# Designing a nanobody against a KOW domain-containing protein

The target is a KOW domain-containing protein from Myxococcia.

Target sequence: MLTYTPSEKERLLSLCPFQIGERVKFKSGHDLAGKQGTITRIRPSHLIRDKLLIAVDVDDVEDDFENFGYAEHLDRIESKQPPVQTT

Starting nanobody (both chains are numbered sequentially): QVQLVETGGGLVQAGGSLRLSCVASGGTFSRYDMGWFRQAPGKERDFVAGISRFDGYAYYQDSVKGRFTISRDNAKNTVYLQMNSLKPEDTAVYYCKARGFASDGTNEIIQVWGRGTLVTVSS

A model of the two together, with the target as the first chain:
């Protein structure tokens, strides 16, 4: 099981393209492909050095199990780019 | 379809330890999240511990953190629950649960329960 110093954790978290509370969708190639959810926790992986393990509260999955992916498994679905502001 | 059989239950004194095993058959074990649940007499079945199929990340109900350890051995198709510092309130029937997703393109959730194993913790 990998461990990280506080500064290693801070650096890895600063590189994450996602934030807690963001809406995401699982990409093809993940068992949850097509499902959507809200990010609840982001932490360094204890299995793969320098990856972030992302916990997602998946919509319509009510079974007490936590659901996880890495950043490459997820797409943001509620972009901060707003509707067109012209005319 | 996966089938689950729990073993290792029994009577133990408070402060003691017990290790539960759940052996899976009839499926691809490594594709399932595994969990332990428990049901005390007259109560609802409650989550105890889970372990992710994705990277083996373990997570626990607060009341068992630091006392219980979930682990899995994919080569043996087995999930374990090591229970230490047992208390009378841990007395329950313990159930293993597997959660997976259909590989037929639907990704439908598959959930399977074991038959349970009784743990009794005496004062």
């Amino acid at each position: 099981m990998l461990t990280y110093t506080p500064s290693e954790k801070e650096r890895l978290l600063s590189l994450c393209p996602f934030q807690i509370g963001e809406r995401v969708k699982f990409k093809s190639g993940h068992d949850l492909a097509g499902k959507q959810g809200t990010i609840t926790r982001i932490r360094p992986s204890h299995l793969i050095r320098d990856k972030l393990l992302i916990a997602v509260d998946v919509d319509d999955v009510e079974d007490d199990f936590e659901n996880f992916g890495y950043a490459e498994h997820l797409d943001r679905i509620e972009s901060k780019q707003p509707p067109v502001q012209t005319t | 379809q996966v089938q689950l059989v729990e073993t290792g239950g029994g009577l133990v004194q408070a402060g003691g330890s017990l290790r539960l095993s759940c052996v899976a058959s009839g499926g691809t074990f490594s594709r399932y999240d595994m969990g332990w649940f428990r049901q005390a007499p007259g109560k609802e079945r409650d989550f105890v511990a889970g372990i992710s199929r994705f990277d083996g990340y373990a997570y626990y109900q607060d009341s068992v953190k630091g006392r219980f350890t979930i682990s899995r051995d994919n080569a043996k198709n087995t999930v374990y629950l090591q229970m230490n510092s047992l208390k009378p309130e841990d007395t329950a029937v313990y159930y293993c649960k597997a959660r997976g997703f259909a590989s037929d393109g639907t990704n439908e959730i598959i959930q399977v329960w074991g038959r349970g194993t009784l743990v009794t913790v005496s004062s």

All structures and binding outcomes here are computed predictions, not measurements.

## G35R, Y57L, Y59D

Q: In the binder's CDR1, G35 grazes target F65. In CDR2, Y57 rests on target R43, L53 and F68, while Y59 contacts F65 and hydrogen-bonds to the E66 backbone. What do G35R, Y57L and Y59D do?

A: The variant is expected to be a weaker binder. R35 hydrogen-bonds to the target's D64 backbone, but L57 trades L53 and F68 for M1 and H46, and D59 makes no lasting contact. Binder F37, F47 and S52 also lose contacts. Removing the aromatic rings and crowding position 35 may both contribute.

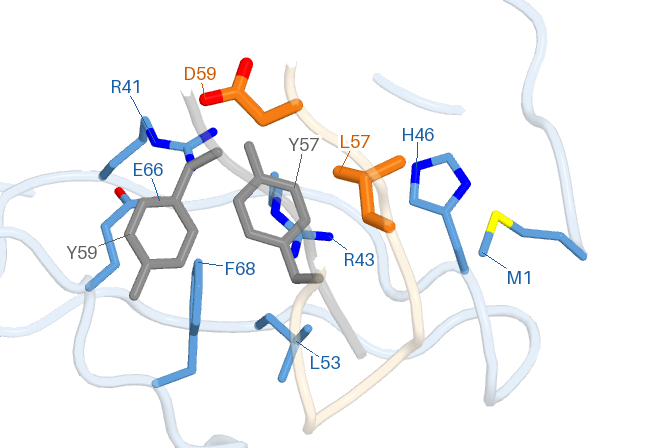
Y57L and Y59D near target R43, L53, E66 and F68, with old side chains gray, new ones orange and target residues blue. Each close-up shows one of several predicted models, with close polar atoms joined by dashes; the description keeps to bonds found in a majority of the models.

## R31F, D33R, Y57F

Q: In CDR1, binder R31 has no stable partner and D33 lies against target F65. Y57 covers target R43, L53 and F68. How do R31F, D33R and Y57F fare?

A: A large loss is predicted, with no reliable binding arrangement. Y57F removes only a hydroxyl, so the charge reversal at 33 is a plausible suspect, though untested alone.

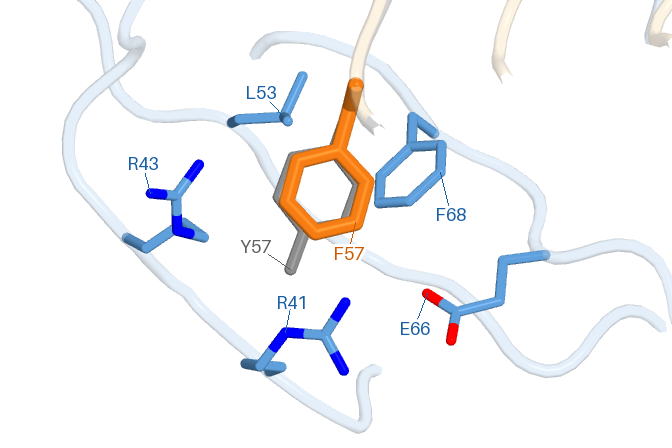
Y57F, overlaid on the parent's pose, near target R43, L53 and F68.

## D33F, Y59A, Q111E

Q: Binder D33 and Y59 both touch target F65, Y59 also holds E66, and Q111 in CDR3 brushes target D63. What follows from D33F, Y59A and Q111E?

A: The combination is predicted to be severely damaging, and the binder cannot be placed with confidence. Alanine cannot supply tyrosine's ring or hydroxyl, and phenylalanine may overfill position 33.

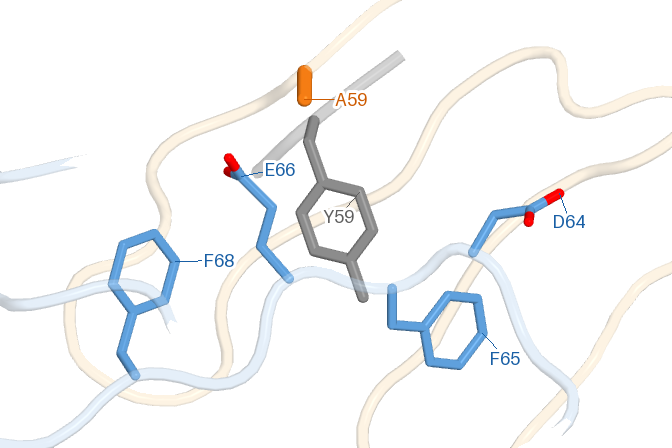
Y59A beside target F65, E66 and F68.

## R31K, F54I, Q111E

Q: Binder F54, in CDR2, sits against target L53, G69, Y70 and H73. R31 lacks a regular contact, and Q111 only skims target D63. What about R31K, F54I and Q111E?

A: This variant is expected to be a stronger binder and becomes the parent sequence. I54 settles on target F68 and Y70. Binder D55 leaves target L47 and gains hydrogen bonds to S45 and Y70, perhaps because its smaller neighbor lets the loop reseat. K31 grazes target D31, while E111 brings a like charge near D63. No swap can be credited individually.

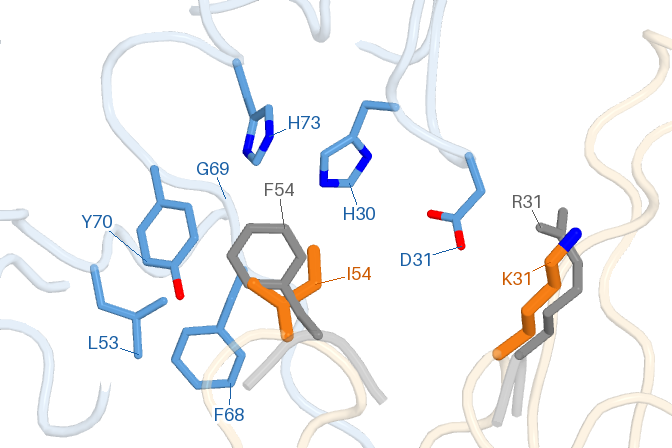
F54I and R31K with target D31, F68 and Y70.

## G35N

Q: Binder G35 has no side chain and scarcely reaches target F65. What does G35N change?

A: The result is a predicted loss. N35 touches target F65 and hydrogen-bonds to the D64 backbone, but the binder's framework residues F37 and F47 lose their contacts with F65 and D64, respectively. The G35R variant showed the same exchange, suggesting that glycine leaves room for this target loop to reach the framework.

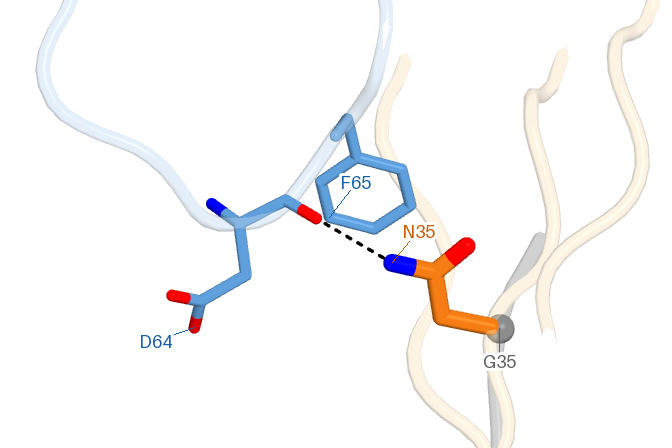
G35N next to target D64 and F65.

## R53H, D55L, I109W

Q: In CDR2, binder R53 forms a salt bridge with target D31, and D55 hydrogen-bonds to S45, Y70 and the H46 backbone. In CDR3, I109 leans on target V61. What is the effect of R53H, D55L and I109W?

A: The variant is expected to be a much weaker binder, and no dependable complex emerges. Leucine cannot make aspartate's side-chain hydrogen bonds, a likely cost, although the other swaps may add to it.

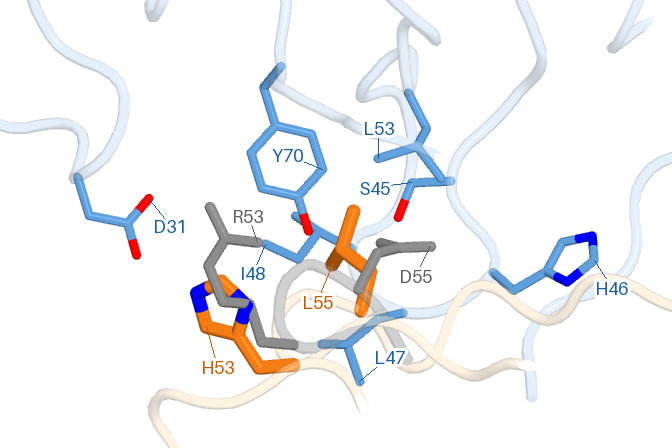
D55L and R53H, superimposed on the parent's pose, with target D31, S45, H46 and Y70.

## D33R, I54L, F101R

Q: Binder D33 meets target F65, I54 meets F68 and Y70, and F101 in CDR3 meets L32. How does the design respond to D33R, I54L and F101R?

A: The predicted loss is large, leaving the binder's placement uncertain. Long, charged arginines now face the hydrophobic target residues F65 and L32, and either could be a poor match.

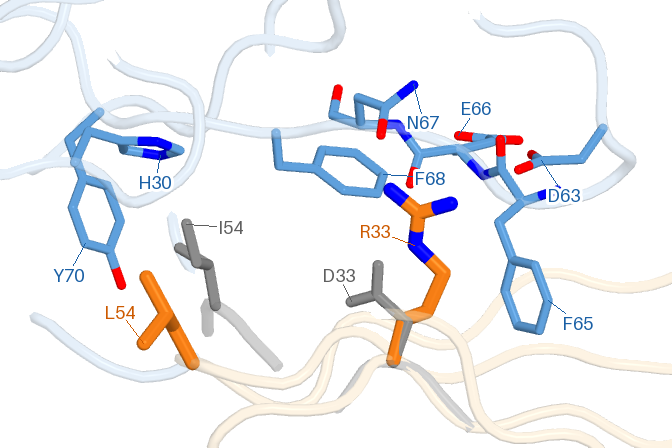
I54L and D33R, set on the parent's pose, near target F65, F68 and Y70.

## R53I, R99S, I109R

Q: Binder R99, in CDR3, pairs with target D63, lies on F65, and hydrogen-bonds to N67 and the E66 backbone. R53 pairs with target D31, and I109 touches V61. What comes of R53I, R99S and I109R?

A: Together they are predicted to be highly damaging, and the model finds no convincing fit. Serine is uncharged and probably too short to maintain R99's network, though the accompanying swaps blur the cause.

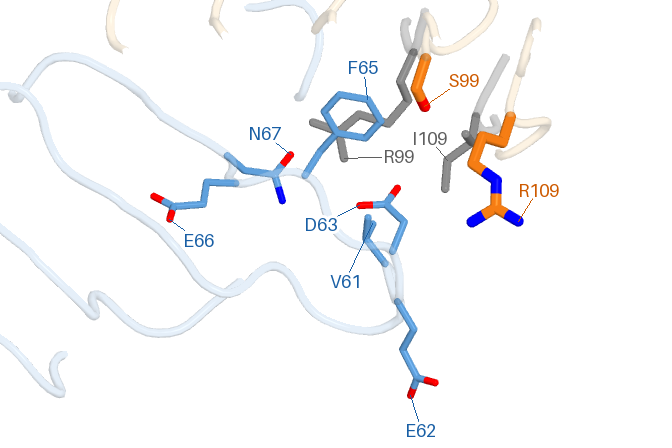
R99S and I109R, overlaid on the parent's pose, with target V61, D63, F65 and N67.

## I54V, F101R, T106V

Q: Binder I54 contacts target F68 and Y70, F101 contacts L32, and T106 in CDR3 brushes K35. Where do I54V, F101R and T106V lead?

A: A far weaker binder is expected, with no trustworthy pose. Both F101R variants fare badly, which suggests that target L32 prefers a nonpolar partner. Both also alter position 54, however, so the explanation is uncertain.

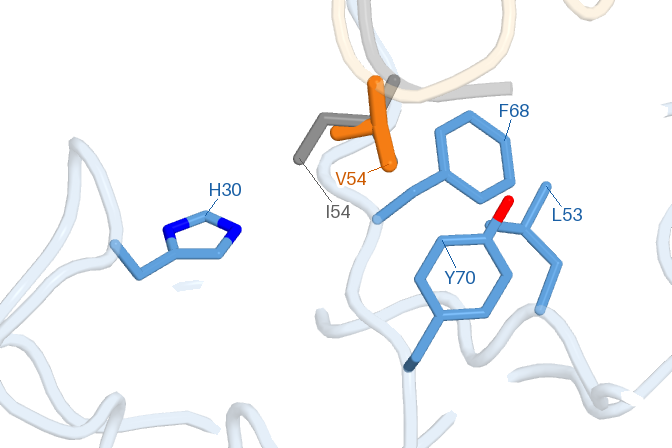
I54V near target L53, F68 and Y70.

## E111K

Q: Binder E111 lies close to target D63, and both are negatively charged. What happens with E111K?

A: The swap is predicted to be advantageous and enters the parent sequence. K111 forms a salt bridge with target D63 and hydrogen-bonds to the E62 backbone. Replacing repulsion with attraction at this acidic loop probably explains the gain.

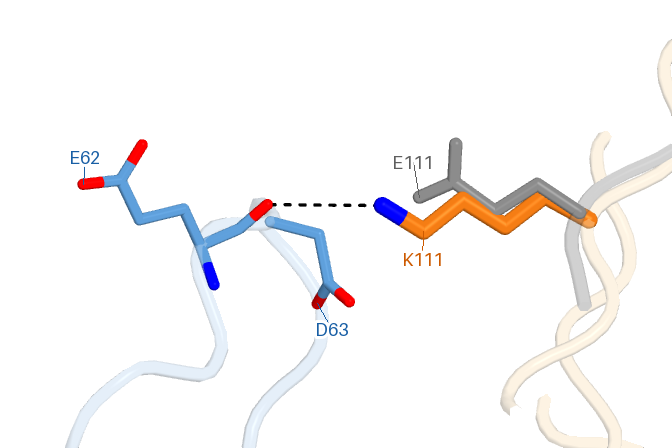
E111K beside target E62 and D63.

## G100S, A102S, K111E

Q: In CDR3, binder G100 and A102 make no sustained contact, while K111 engages target E62 and D63. What do G100S, A102S and K111E bring?

A: They give a predicted gain, and this variant becomes the parent sequence. Neither serine holds the target, and E111 again sits near target D63's like charge. Binder F101 shifts from target D31 to V61 and N107 reaches K35, while R53 and I54 lose some packing. The serines may reshape CDR3 enough to outweigh the lost salt bridge, since glutamate alone ranks below lysine.

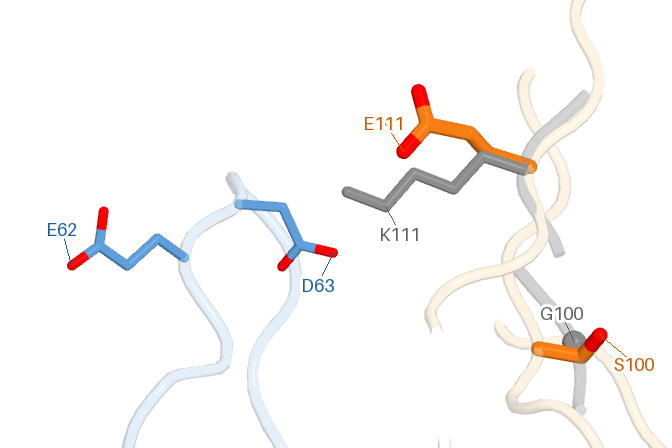
K111E and G100S with target E62 and D63.

## R99P

Q: Binder R99 links target D63, F65, E66 and N67. What does R99P do by itself?

A: It is predicted to be severely damaging, and no credible complex forms. This lone swap points to position 99 as important, although proline may distort the backbone as well as remove arginine's contacts.

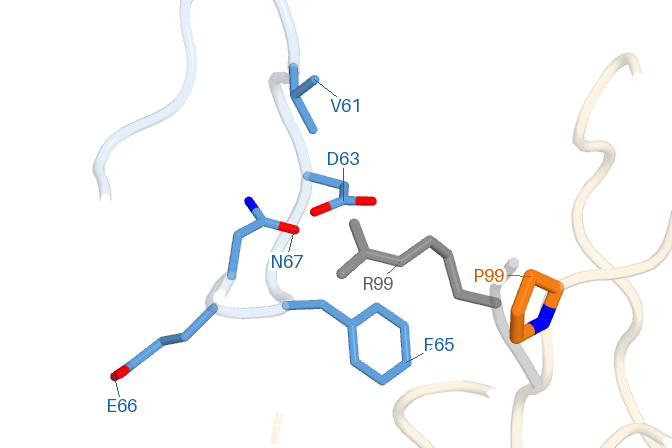
R99P, superimposed on the parent's pose, with target D63, F65, E66 and N67.

## G56S, D104S, I109L

Q: Binder G56 in CDR2 and D104 in CDR3 have no consistent partners, and I109 lightly touches target V61 and D63. How do G56S, D104S and I109L compare with the parent sequence?

A: They are predicted to be tolerated, with little change, so the parent sequence stays. Neither serine engages the target, and L109 only grazes D63. These positions seem peripheral enough to accept modest changes.

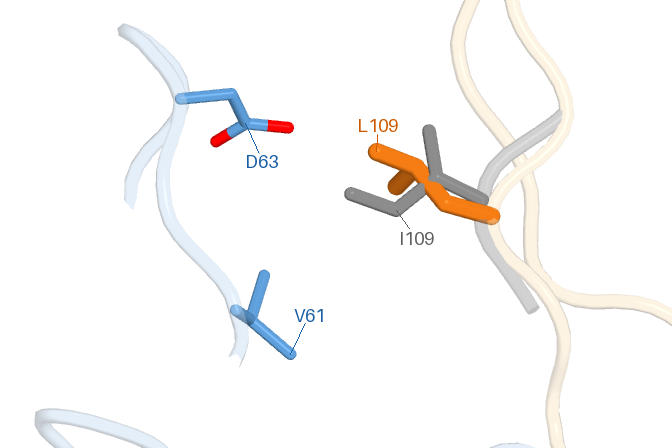
I109L near target V61 and D63.

## R53A, G56S, E108R

Q: Binder R53 has a salt bridge to target D31, while G56 and CDR3's E108 make no regular contact. What results from R53A, G56S and E108R?

A: The variant is expected to be a stronger binder and takes over as the parent sequence. None of the new side chains holds the target, but binder I54 adds contact with target G69, and E111 no longer sits close to D63. The salt bridge appears dispensable here. Eased repulsion may help, though the contacts do not clearly explain the gain.

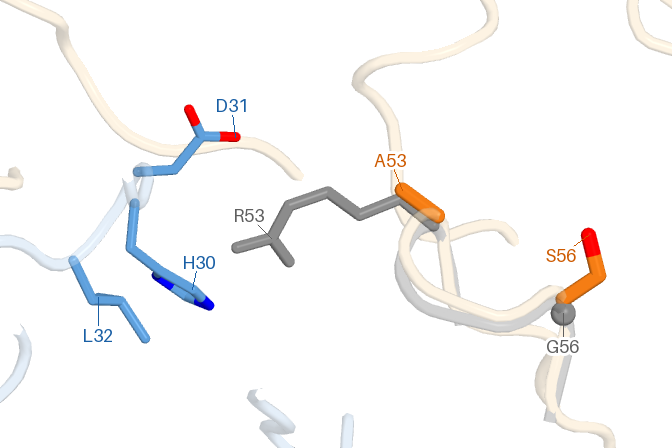
R53A and G56S with target H30, D31 and L32.

## R99S, F101L, N107L

Q: Binder R99 grips the target's D63–N67 stretch, and F101 covers L32 and V61. N107 touches target L32 and K35 and hydrogen-bonds to the D31 backbone. What is the outcome of R99S, F101L and N107L?

A: A steep loss is predicted, with no well-defined binding position. These swaps remove charge, an aromatic ring and hydrogen-bonding groups from CDR3 at once. Losing R99 is a likely contributor, given the other variants there.

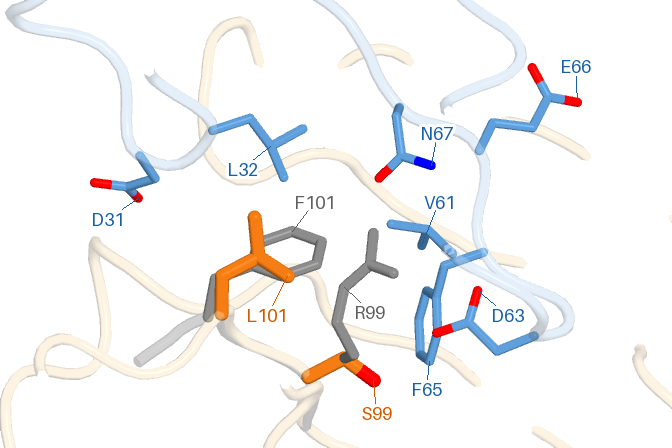
F101L and R99S, set on the parent's pose, with target L32, V61, D63 and F65.

## I54Y, Y59W, N107L

Q: Binder I54 rests on target F68, G69 and Y70. Y59 touches F68 and hydrogen-bonds to the E66 backbone, while N107 engages D31, L32 and K35. How do I54Y, Y59W and N107L perform?

A: The variant is expected to be a weaker binder, and it docks differently. Y54 moves to target Y4, R43, P44 and H46, and W59 hydrogen-bonds to the D64 backbone. L107 takes over the target patch of L53, F68, G69, Y70 and H73. Larger CDR2 rings and a new hydrophobic CDR3 residue may encourage this rearrangement.

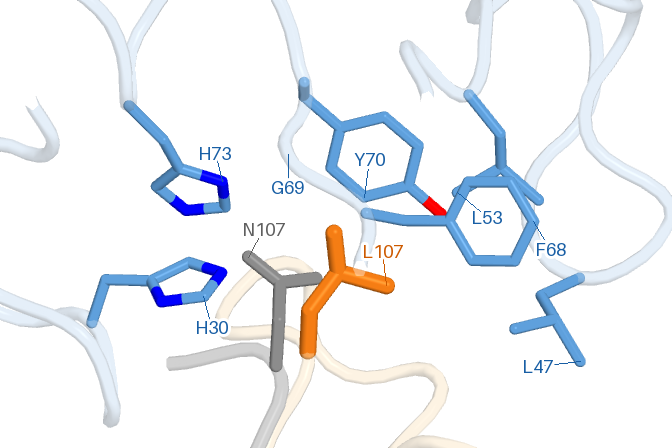
N107L, with the parent binder laid onto the new pose, near target L53, F68, Y70 and H73.

## The best design

The best design carries R31K, R53A, F54I, G56S, G100S, A102S, E108R and Q111E. It is expected to be a much stronger binder than the starting nanobody, and its interface is modelled with confidence.

Final sequence: QVQLVETGGGLVQAGGSLRLSCVASGGTFSKYDMGWFRQAPGKERDFVAGISAIDSYAYYQDSVKGRFTISRDNAKNTVYLQMNSLKPEDTAVYYCKARSFSSDGTNRIIEVWGRGTLVTVSS

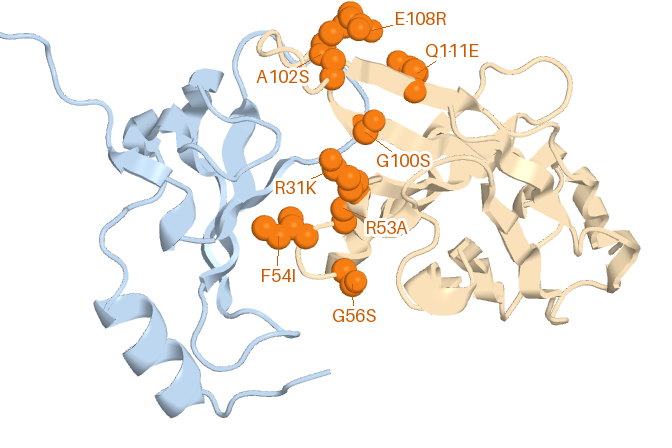
The final complex, with the target pale blue, the binder pale orange and side chains that differ from the start as orange spheres.

## What this target wants from a binder

At the target's acidic D63–N67 loop, the predictions favor arginine at binder position 99 for its charge and hydrogen bonds. Binder D33, F37 and K97 surround target F65, F47 meets D64, and glycine at 35 appears to leave them room. Lysine at 111 is favored over glutamate in isolation, although the best design has glutamate.

Around target L53, F68 and Y70, the predictions favor a compact hydrophobic residue such as I54, a hydrogen-bond acceptor such as D55, and tyrosines at binder positions 57 and 59. Near target L32, they favor keeping aromatic F101 and polar N107. These preferences come from combined swaps and are less certain.

The predictions argue against replacing R99, filling position 35, or placing arginine at 33 or 101. They also caution against valuing a bond in isolation: the hydrogen bond gained by N35 accompanies a predicted loss, while the best design does without R53's salt bridge.